# Mutating an antibody Fv against ThiS

The target was the sulfur carrier protein ThiS from Shewanella.

Target sequence: MIQITINQQLENINTNVVLTELLDNKGISHNSVALVVNQRIIPRSQWHEYVCQPNDNIEFFSAVAGG

Starting Fv, numbered sequentially along each chain: VH: EVKLQESGGGLVQPGGSLKLSCATSGFTFSYYWMYWVRQTPEKRLEWVAYIDDDGSSKYYPDTVKGRFTISRDNAKNTLYLQMSRLKSEDTAMYYCARLGIGLALDYWGQGTTVTVSS VL: DIVLTQSPSSLSASLGDTITITCHASQNINTRLSWYQQKPGNIPKLLIYKASTLQTGVPSRFSGSGSGTGFTLTISSLQPEDIATYYCQQSESGPLTFGGGTKLEIK

Predicted starting complex, target first:
């Protein structure tokens, strides 16, 4: 387990989780969000490669209302 | 240095068409969601369209849906807005803008004016 | 869509004053609110994001506060170059929406 922050909320996740898996686990459609990790835009093409690290600060923005 | 430059505005009759372009430089264009925002003569700011980083998802308000098409060419670092069946209420200054790390529109172009008048 | 209501719609103040502008959101937007300044004849410029974080190069006399549905932009020691229209904008949920603007004049 490592600890990260998602949209200002602390969460514990397994080690070696990539961003695509993180979004899948939260039920978030990949094409509906923009994603920022540690104040850096991570393009969708790189989400399958980015492994979440301890103390990562992750923010996402939903492109659709209610979505 | 981040730079955004709109072009393609002009005077057009109701029912006409225009295609706006936004040339970008100074950043990795393919990483960013992009917006078209217009400012009406009454100075209200309204979103017109936005598009995700690879162009696969595009979004419009009901007021322009079916008439406007946003697109991007990541190889040319250029954003587009195809406007058709233009109405007088489409008269505005049209800006392109980048969705930045603050989840805010951190860089804006200088704008291009579209005037729809008989 | 999330509606943002700014008040006042216009404001007249003296040099050196401290003034406040408010922005009310129709639903909880946490701290995902930005403020823009548009001087006459110019394009909008980002001042503040995430409710209270100053964009690089913005003078410290500008400050933002608030969370949830109520937000405030404060300008202390008002200067002549602060004549502008100020807009709030939310980024909690798409689509991004803007407030109606607050026009600031110096009397």
């Amino acid at each position: 387990m490592i600890q990260i922050t998602i949209n200002q909320q602390l969460e514990n996740i397994n080690t070696n989780v990539v961003l695509t898996e993180l979004l899948d686990n939260k039920g978030i459609s990949h094409n509906s969000v923009a994603l920022v990790v540690n104040q850096r835009i991570i393009p969708r093409s790189q989400w399958h490669e980015y492994v979440c690290q301890p103390n990562d600060n992750i923010e996402f923005f939903s492109a659709v209302a209610g979505g | 240095e981040v730079k955004l430059q709109e072009s393609g505005g002009g005077l057009v009759q109701p029912g006409g068409s225009l295609k706006l372009s936004c040339a970008t430089s100074g950043f990795t264009f393919s990483y960013y969601w992009m917006y078209w925002v217009r400012q009406t003569p009454e100075k209200r700011l309204e979103w017109v369209a936005y598009i995700d980083d690879d162009g696969s998802s595009k979004y419009y308000p009901d007021t322009v849906k079916g008439r406007f098409t946003i697109s991007r060419d990541n190889a040319k670092n250029t954003l587009y807005l195809q406007m058709s069946r233009l109405k007088s209420e489409d008269t505005a200054m049209y800006y392109c803008a980048r969705l930045g790390i603050g989840l805010a529109l951190d860089y804006w172009g200088q704008g291009t004016t579209v005037t729809v008048s008989s | 869509d999330i509606v943002l209501t700014q008040s006042p719609s216009s404001l007249s103040a003296s040099l050196g004053d401290t003034i406040t502008i408010t922005c009310h959101a129709s639903q909880n937007i946490n701290t995902r609110l930005s403020w823009y300044q548009q001087k006459p004849g110019n394009i909008p410029k980002l001042l503040i994001y995430k409710a209270s974080t100053l964009q690089t190069g913005v003078p410290s006399r500008f400050s933002g506060s608030g969370s949830g549905t109520g937000f405030t932009l404060t300008i202390s020691s008002l200067q002549p170059e602060d004549i502008a229209t100020y807009y709030c904008q939310q980024s909690e949920s798409g689509p991004l929406t803007f407030g109606g603007g607050t026009k600031l004049e110096i009397k």

Every structure and outcome here was computed, and none rests on a measurement.

## Heavy-chain Y31D, Y35S, Y59T and light-chain S93F

In the starting design, the initial reference, heavy-chain Tyr31 contacted target Pro43 and Gln46, and heavy-chain Tyr59 met target Asn31, Ala63 and Val64. Heavy-chain Tyr35 and light-chain Ser93 grazed target Phe61. With these mutations, the complex was predicted to form far less readily. No reliable pose emerged, though removing so much aromatic surface plausibly cost packing.

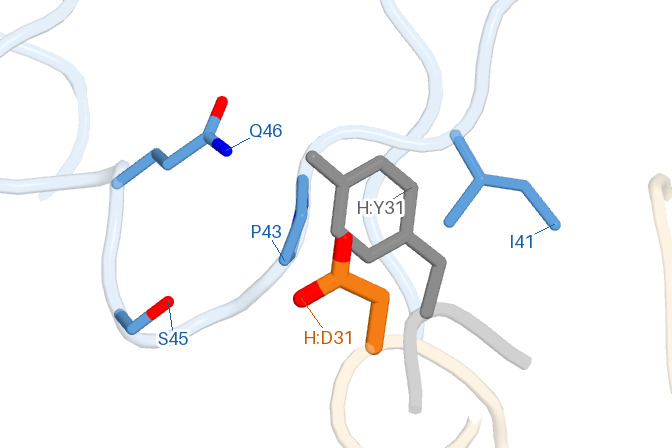
Heavy-chain Y31D, with the old side chain gray, the new one orange, and target Ile41, Pro43 and Gln46 blue. Dashes in these pictures mark polar contacts in a single prediction; the description keeps to bonds found in a majority of the models.

## Heavy-chain Y31N, Y50D, D53S and I101M

Heavy-chain Tyr31, Tyr50 and Ile101 rested on target Pro43, Ala63 and Gln39–Ile41 respectively, while heavy-chain Asp53 hydrogen-bonded to the target's Arg44 backbone. The computed verdict was a severely impaired binder. The candidate could not be placed confidently, and no single mutation could be blamed.

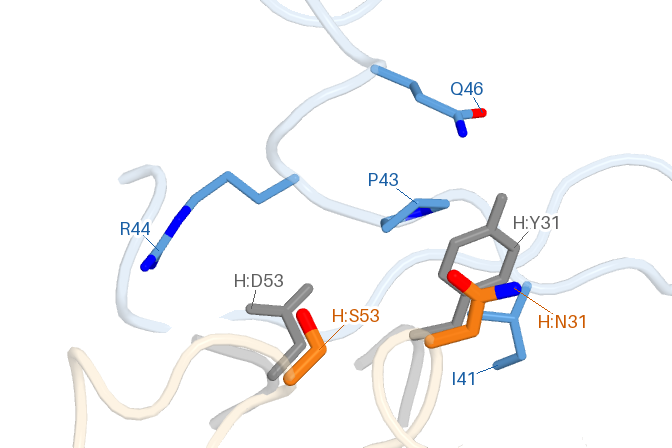
Heavy-chain Y31N and D53S beside target Pro43, Arg44 and Gln46.

## Heavy-chain Y50R and light-chain L96E

Heavy-chain Tyr50 hydrogen-bonded to the target's Ala63 backbone, and light-chain Leu96 leaned against target Phe61. Predicted recognition deteriorated. The pose was uncertain, but charged side chains probably suited this nonpolar patch poorly.

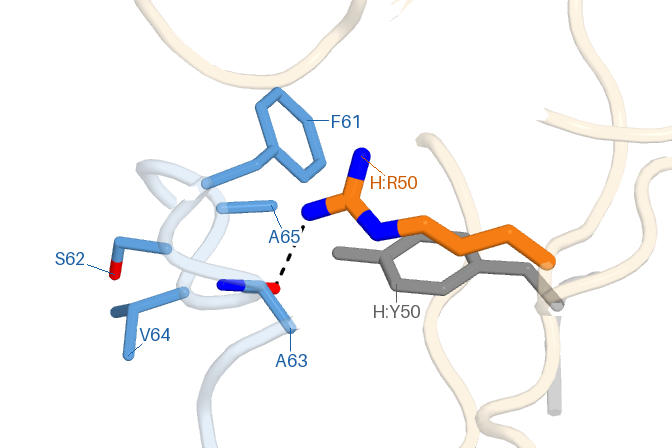
Heavy-chain Y50R near target Phe61 through Ala65.

## Heavy-chain Y35K and S57E

Heavy-chain Tyr35 brushed target Phe61, and heavy-chain Ser57 hydrogen-bonded to the target's Asn31 backbone. The modelled interaction lost much strength against the reference. A lysine stranded near the phenyl ring might explain this, although no dependable structure supported the guess.

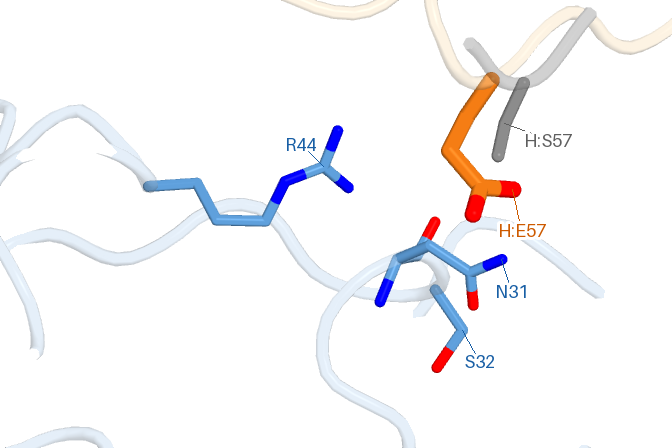
Heavy-chain S57E beside target Asn31, Ser32 and Arg44.

## Light-chain T31I and S93I

Light-chain Thr31 just reached target Gln8, while light-chain Ser93 skimmed the target's C-terminal tail. With both replaced, the complex was predicted to form about as readily, and the reference stayed. Light-chain Ile31 packed against target Gln8, but light-chain Ile93 remained loosely engaged, so the extra hydrophobic surface apparently bought little.

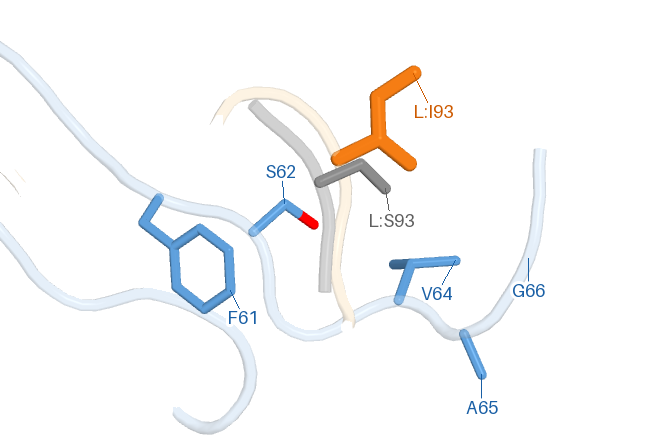
Light-chain S93I alongside target Phe61, Ser62 and Val64.

## Heavy-chain Y31V, D53E, G55S and S57W

Heavy-chain Tyr31 contacted target Pro43 and Gln46, and heavy-chain Asp53 and Ser57 bonded to the target backbone at Arg44 and Asn31 respectively. Heavy-chain Gly55 had no lasting contact. The computed verdict was an improved binder, which became the reference.

Heavy-chain Trp57 spread across target Asn31, Ser32, Val33, Arg44 and Ala63. Heavy-chain Glu53 kept the backbone bond and joined heavy-chain Val31 against target Pro43, while heavy-chain Ser55 stayed uninvolved. The broad indole may have outweighed lost hydrogen bonds, including that from heavy-chain Ser56 to target Arg44, but its contribution was not isolated.

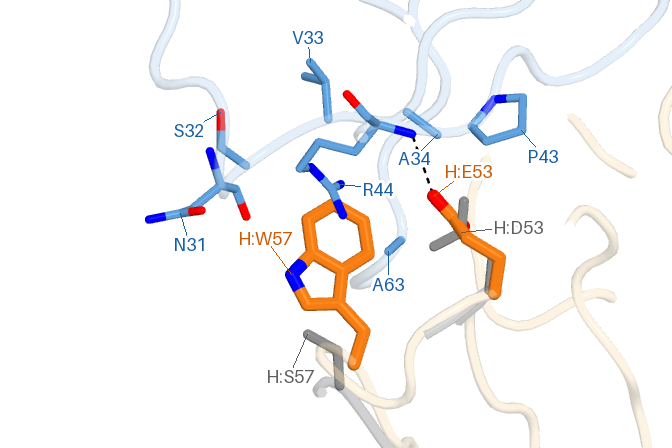
Heavy-chain S57W and D53E with target Asn31 through Ala34, Pro43, Arg44 and Ala63.

## Heavy-chain W33Y and L103I

Heavy-chain Trp33 covered target Ala34, Ile41, Phe61 and Ala63, and heavy-chain Leu103 met target Val36, Ile41 and Phe61. Recognition was predicted to worsen. The pose was unresolved, but this hydrophobic patch may be sensitive to even conservative changes of shape.

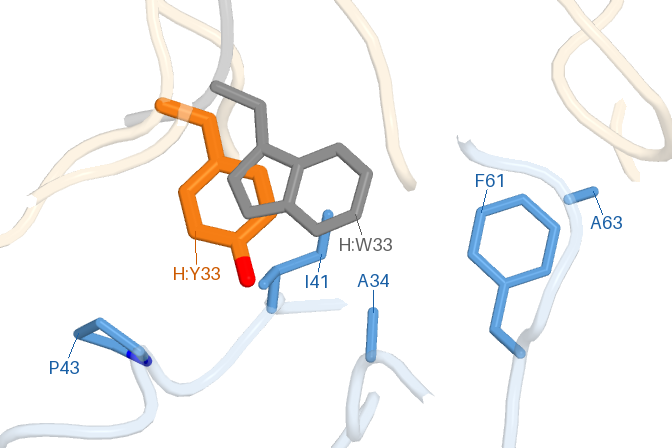
Heavy-chain W33Y among target Ala34, Ile41, Phe61 and Ala63.

## Heavy-chain V31M, W57Q, G102Y and light-chain P95I

Heavy-chain Val31 touched target Pro43, heavy-chain Trp57 covered the target's Asn31 loop, and heavy-chain Gly102 paired backbones with target Gln39. Light-chain Pro95 lay against target Ala65. The predicted interaction was far weaker than the reference's. Losing the indole or crowding the glycine site could have been responsible, but no trustworthy pose distinguished them.

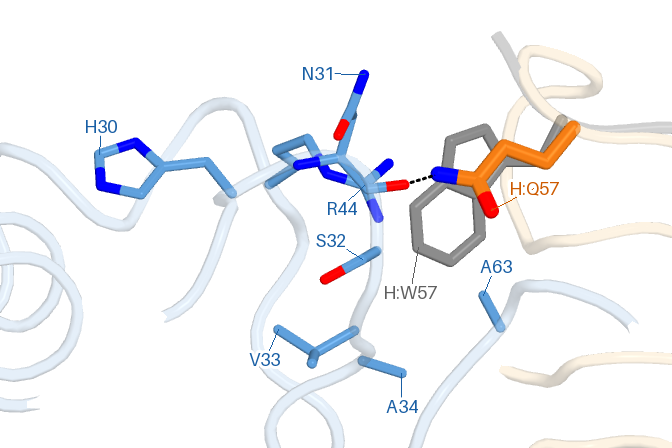
Heavy-chain W57Q near target His30 through Ala34, Arg44 and Ala63.

## Heavy-chain I101V and light-chain G94A

Heavy-chain Ile101 packed against target Gln39 and Arg40, and light-chain Gly94 made backbone hydrogen bonds with target Ser62 and Ala65. After these mutations, the complex was expected to form less readily. Both replacements made only glancing contact, and the backbone bonds disappeared. Valine probably fell short, while alanine's methyl may have hindered backbone pairing.

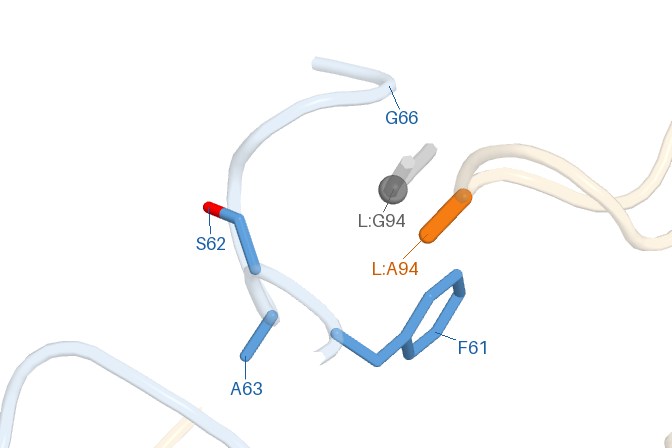
Light-chain G94A beside target Phe61, Ser62 and Ala63.

## Heavy-chain G102Q and light-chain S91K

Heavy-chain Gly102 bonded to the target's Gln39 backbone, and light-chain Ser91 grazed target Phe61. The prediction was a greatly impaired binder, with no settled pose. As with the earlier tyrosine, a side chain at heavy-chain 102 may have obstructed close approach, though the lysine was equally suspect.

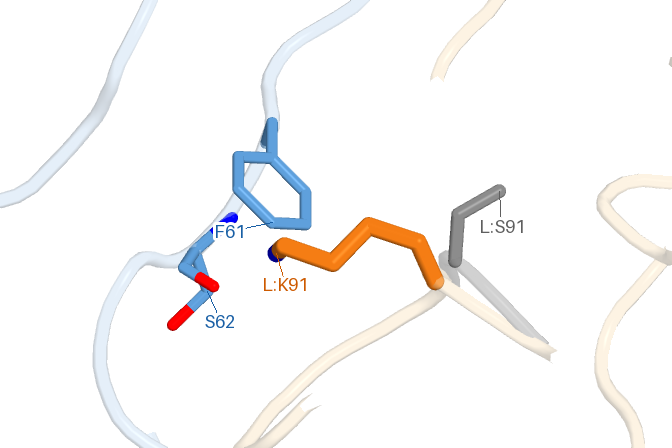
Light-chain S91K near target Phe61 and Ser62.

## Heavy-chain E53D, W57F and light-chain S93Y, G94A

Heavy-chain Glu53 engaged target Pro43 and Arg44, and heavy-chain Trp57 the target's Asn31 loop. Light-chain Ser93 brushed the target's tail, where light-chain Gly94 hydrogen-bonded. Predicted recognition deteriorated sharply. The geometry was indeterminate, but smaller heavy-chain residues and bulkier light-chain ones may have disturbed both regions.

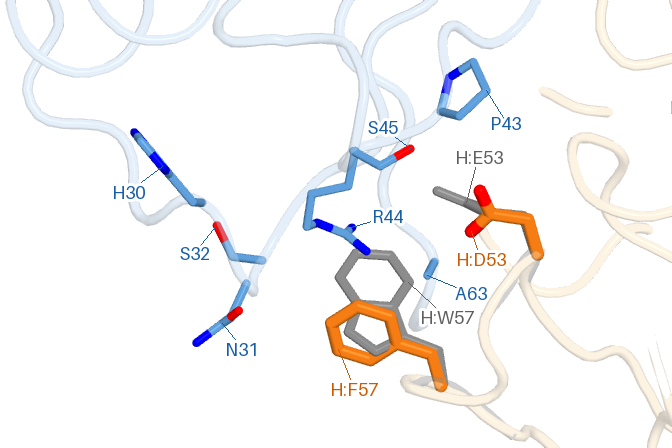
Heavy-chain W57F and E53D with target Asn31, Ser32, Pro43 and Arg44.

## Light-chain N30P, S93N, G94R and L96F

Light-chain Asn30 and Ser93 lightly touched the target's Gln8 and tail respectively. Light-chain Gly94 bonded to that tail, and light-chain Leu96 now lacked a steady partner. The computed interaction lost strength against the reference. No pose was convincing, although replacing the glycine again offered a possible cause.

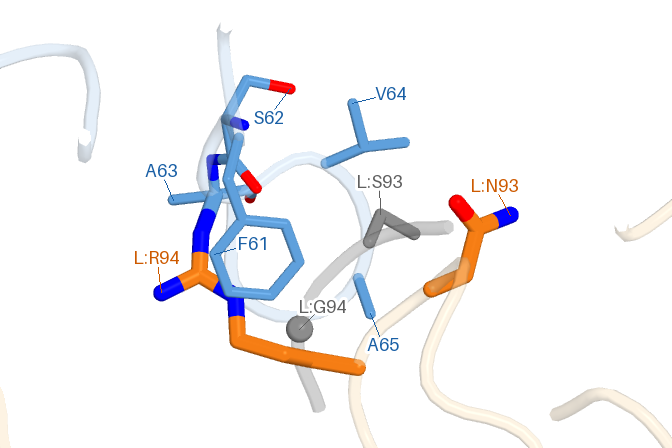
Light-chain G94R and S93N along target Phe61 through Ala65.

## Heavy-chain Y32L and light-chain L96Y

Heavy-chain Tyr32 skimmed target Arg40, while light-chain Leu96 made no persistent contact. With both mutated, the complex was predicted to form less readily. Neither newcomer held the target, yet light-chain Gly94 lost its bonds to target Ser62 and Ala65, suggesting an indirect effect on the loop.

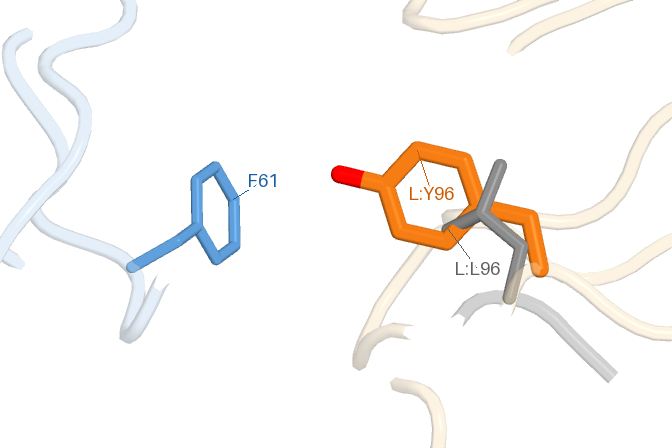
Light-chain L96Y with target Phe61.

## Heavy-chain D54N and light-chain P95I

Heavy-chain Asp54 had no stable target contact in the reference, and light-chain Pro95 rested on target Ala65. The computed verdict was a much improved binder, and both mutations entered the reference.

Light-chain Ile95 packed against target Val64, while heavy-chain Asn54 remained unengaged. Light-chain Arg32 gained a bond to the target's Phe60 backbone and heavy-chain Trp57 reached target Ala34 and Ser62, although light-chain Gly94 released target Ala65. Replacing proline may have let the tail seat better. However, the charge removed by D54N could also have mattered, and P95I had earlier appeared in a far poorer candidate.

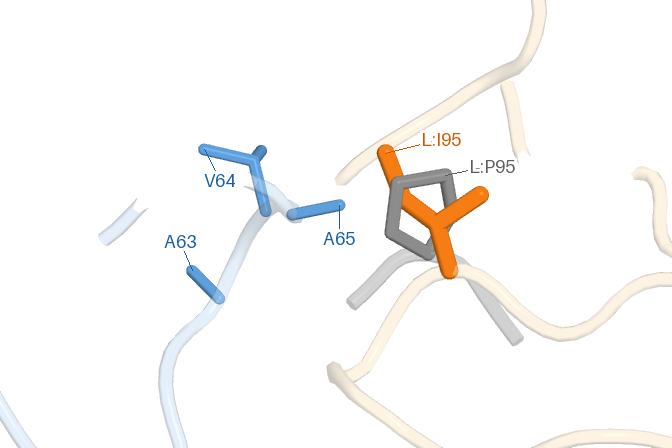
Light-chain P95I beside target Ala63, Val64 and Ala65.

## Light-chain N30Y and R32Y

Light-chain Asn30 grazed target Gln8, while light-chain Arg32 formed a salt bridge with target Glu59 and bonded to the target's Phe60 backbone. Predicted recognition fell steeply.

Light-chain Tyr30 packed against target Gln8, and light-chain Tyr32 met target Gln39 and hydrogen-bonded to target Glu59. These neutral contacts probably could not replace the ion pair. Heavy-chain Tyr50 and light-chain Ser93 also lost hydrogen bonds to the target's tail.

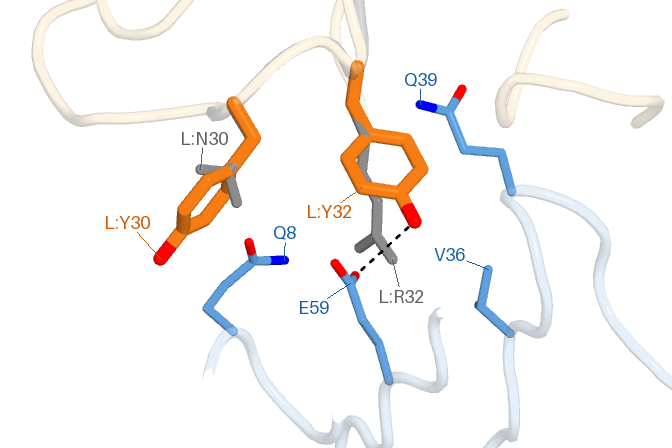
Light-chain R32Y and N30Y with target Gln8, Gln39 and Glu59.

## Heavy-chain Y50G and L103I

Heavy-chain Tyr50 packed against and hydrogen-bonded to target Ala63, and heavy-chain Leu103 touched target Val36, Ile41 and Phe61. The modelled interaction weakened greatly against the reference. Heavy-chain Ile103 kept the leucine's partners, whereas heavy-chain Gly50 lost contact and other tail contacts loosened. The missing tyrosine therefore seemed the likelier cause, though it was not tested alone.

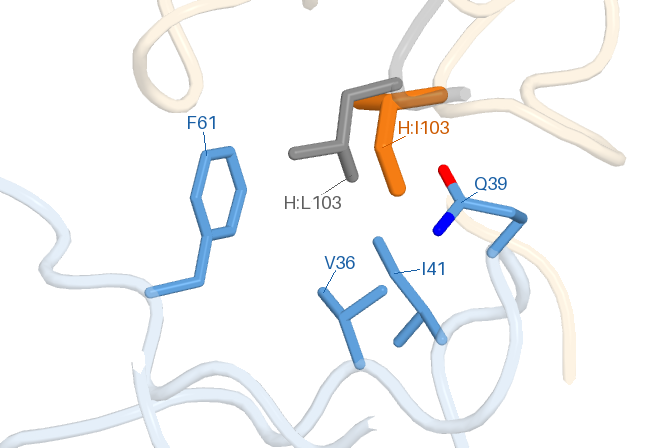
Heavy-chain L103I among target Val36, Ile41 and Phe61.

## The resulting design and what ThiS wants

The best design carried heavy-chain Y31V, D53E, D54N, G55S and S57W with light-chain P95I. Its interface was confidently modelled, and it was predicted to bind far better than the start.

Final sequence: VH: EVKLQESGGGLVQPGGSLKLSCATSGFTFSVYWMYWVRQTPEKRLEWVAYIDENSSWKYYPDTVKGRFTISRDNAKNTLYLQMSRLKSEDTAMYYCARLGIGLALDYWGQGTTVTVSS VL: DIVLTQSPSSLSASLGDTITITCHASQNINTRLSWYQQKPGNIPKLLIYKASTLQTGVPSRFSGSGSGTGFTLTISSLQPEDIATYYCQQSESGILTFGGGTKLEIK

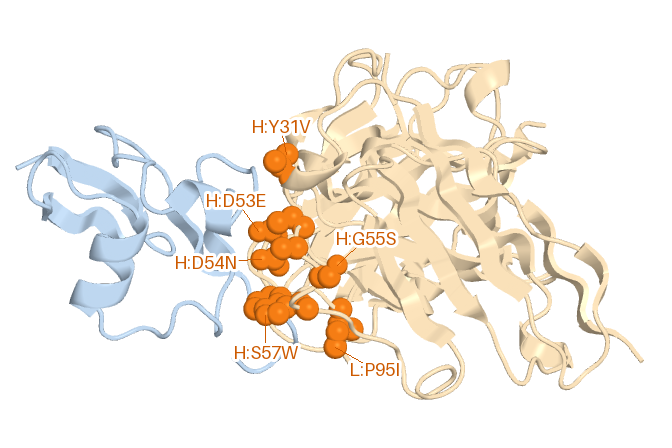
The whole final complex, with the target pale blue, the binder pale orange and the mutated side chains as orange spheres.

The predictions favored hydrophobic cover over target Val36, Ile41 and Phe61, supplied by heavy-chain Trp33, Leu99 and Leu103. Around it, they favored large aromatics at heavy-chain 50, 57 and 59 near target Ala63, and a branched aliphatic at light-chain 95 against target Val64. Complementary charges paired light-chain Arg32 with target Glu59 and heavy-chain Asp52 with target Arg44, while glycines at heavy-chain 102 and light-chain 94 paired with the target backbone.

The predictions disfavored enlarging those glycines, shrinking those aromatics, giving up the light-chain arginine, or adding charge near target Phe61. Because every candidate combined mutations, each of these preferences remained an inference.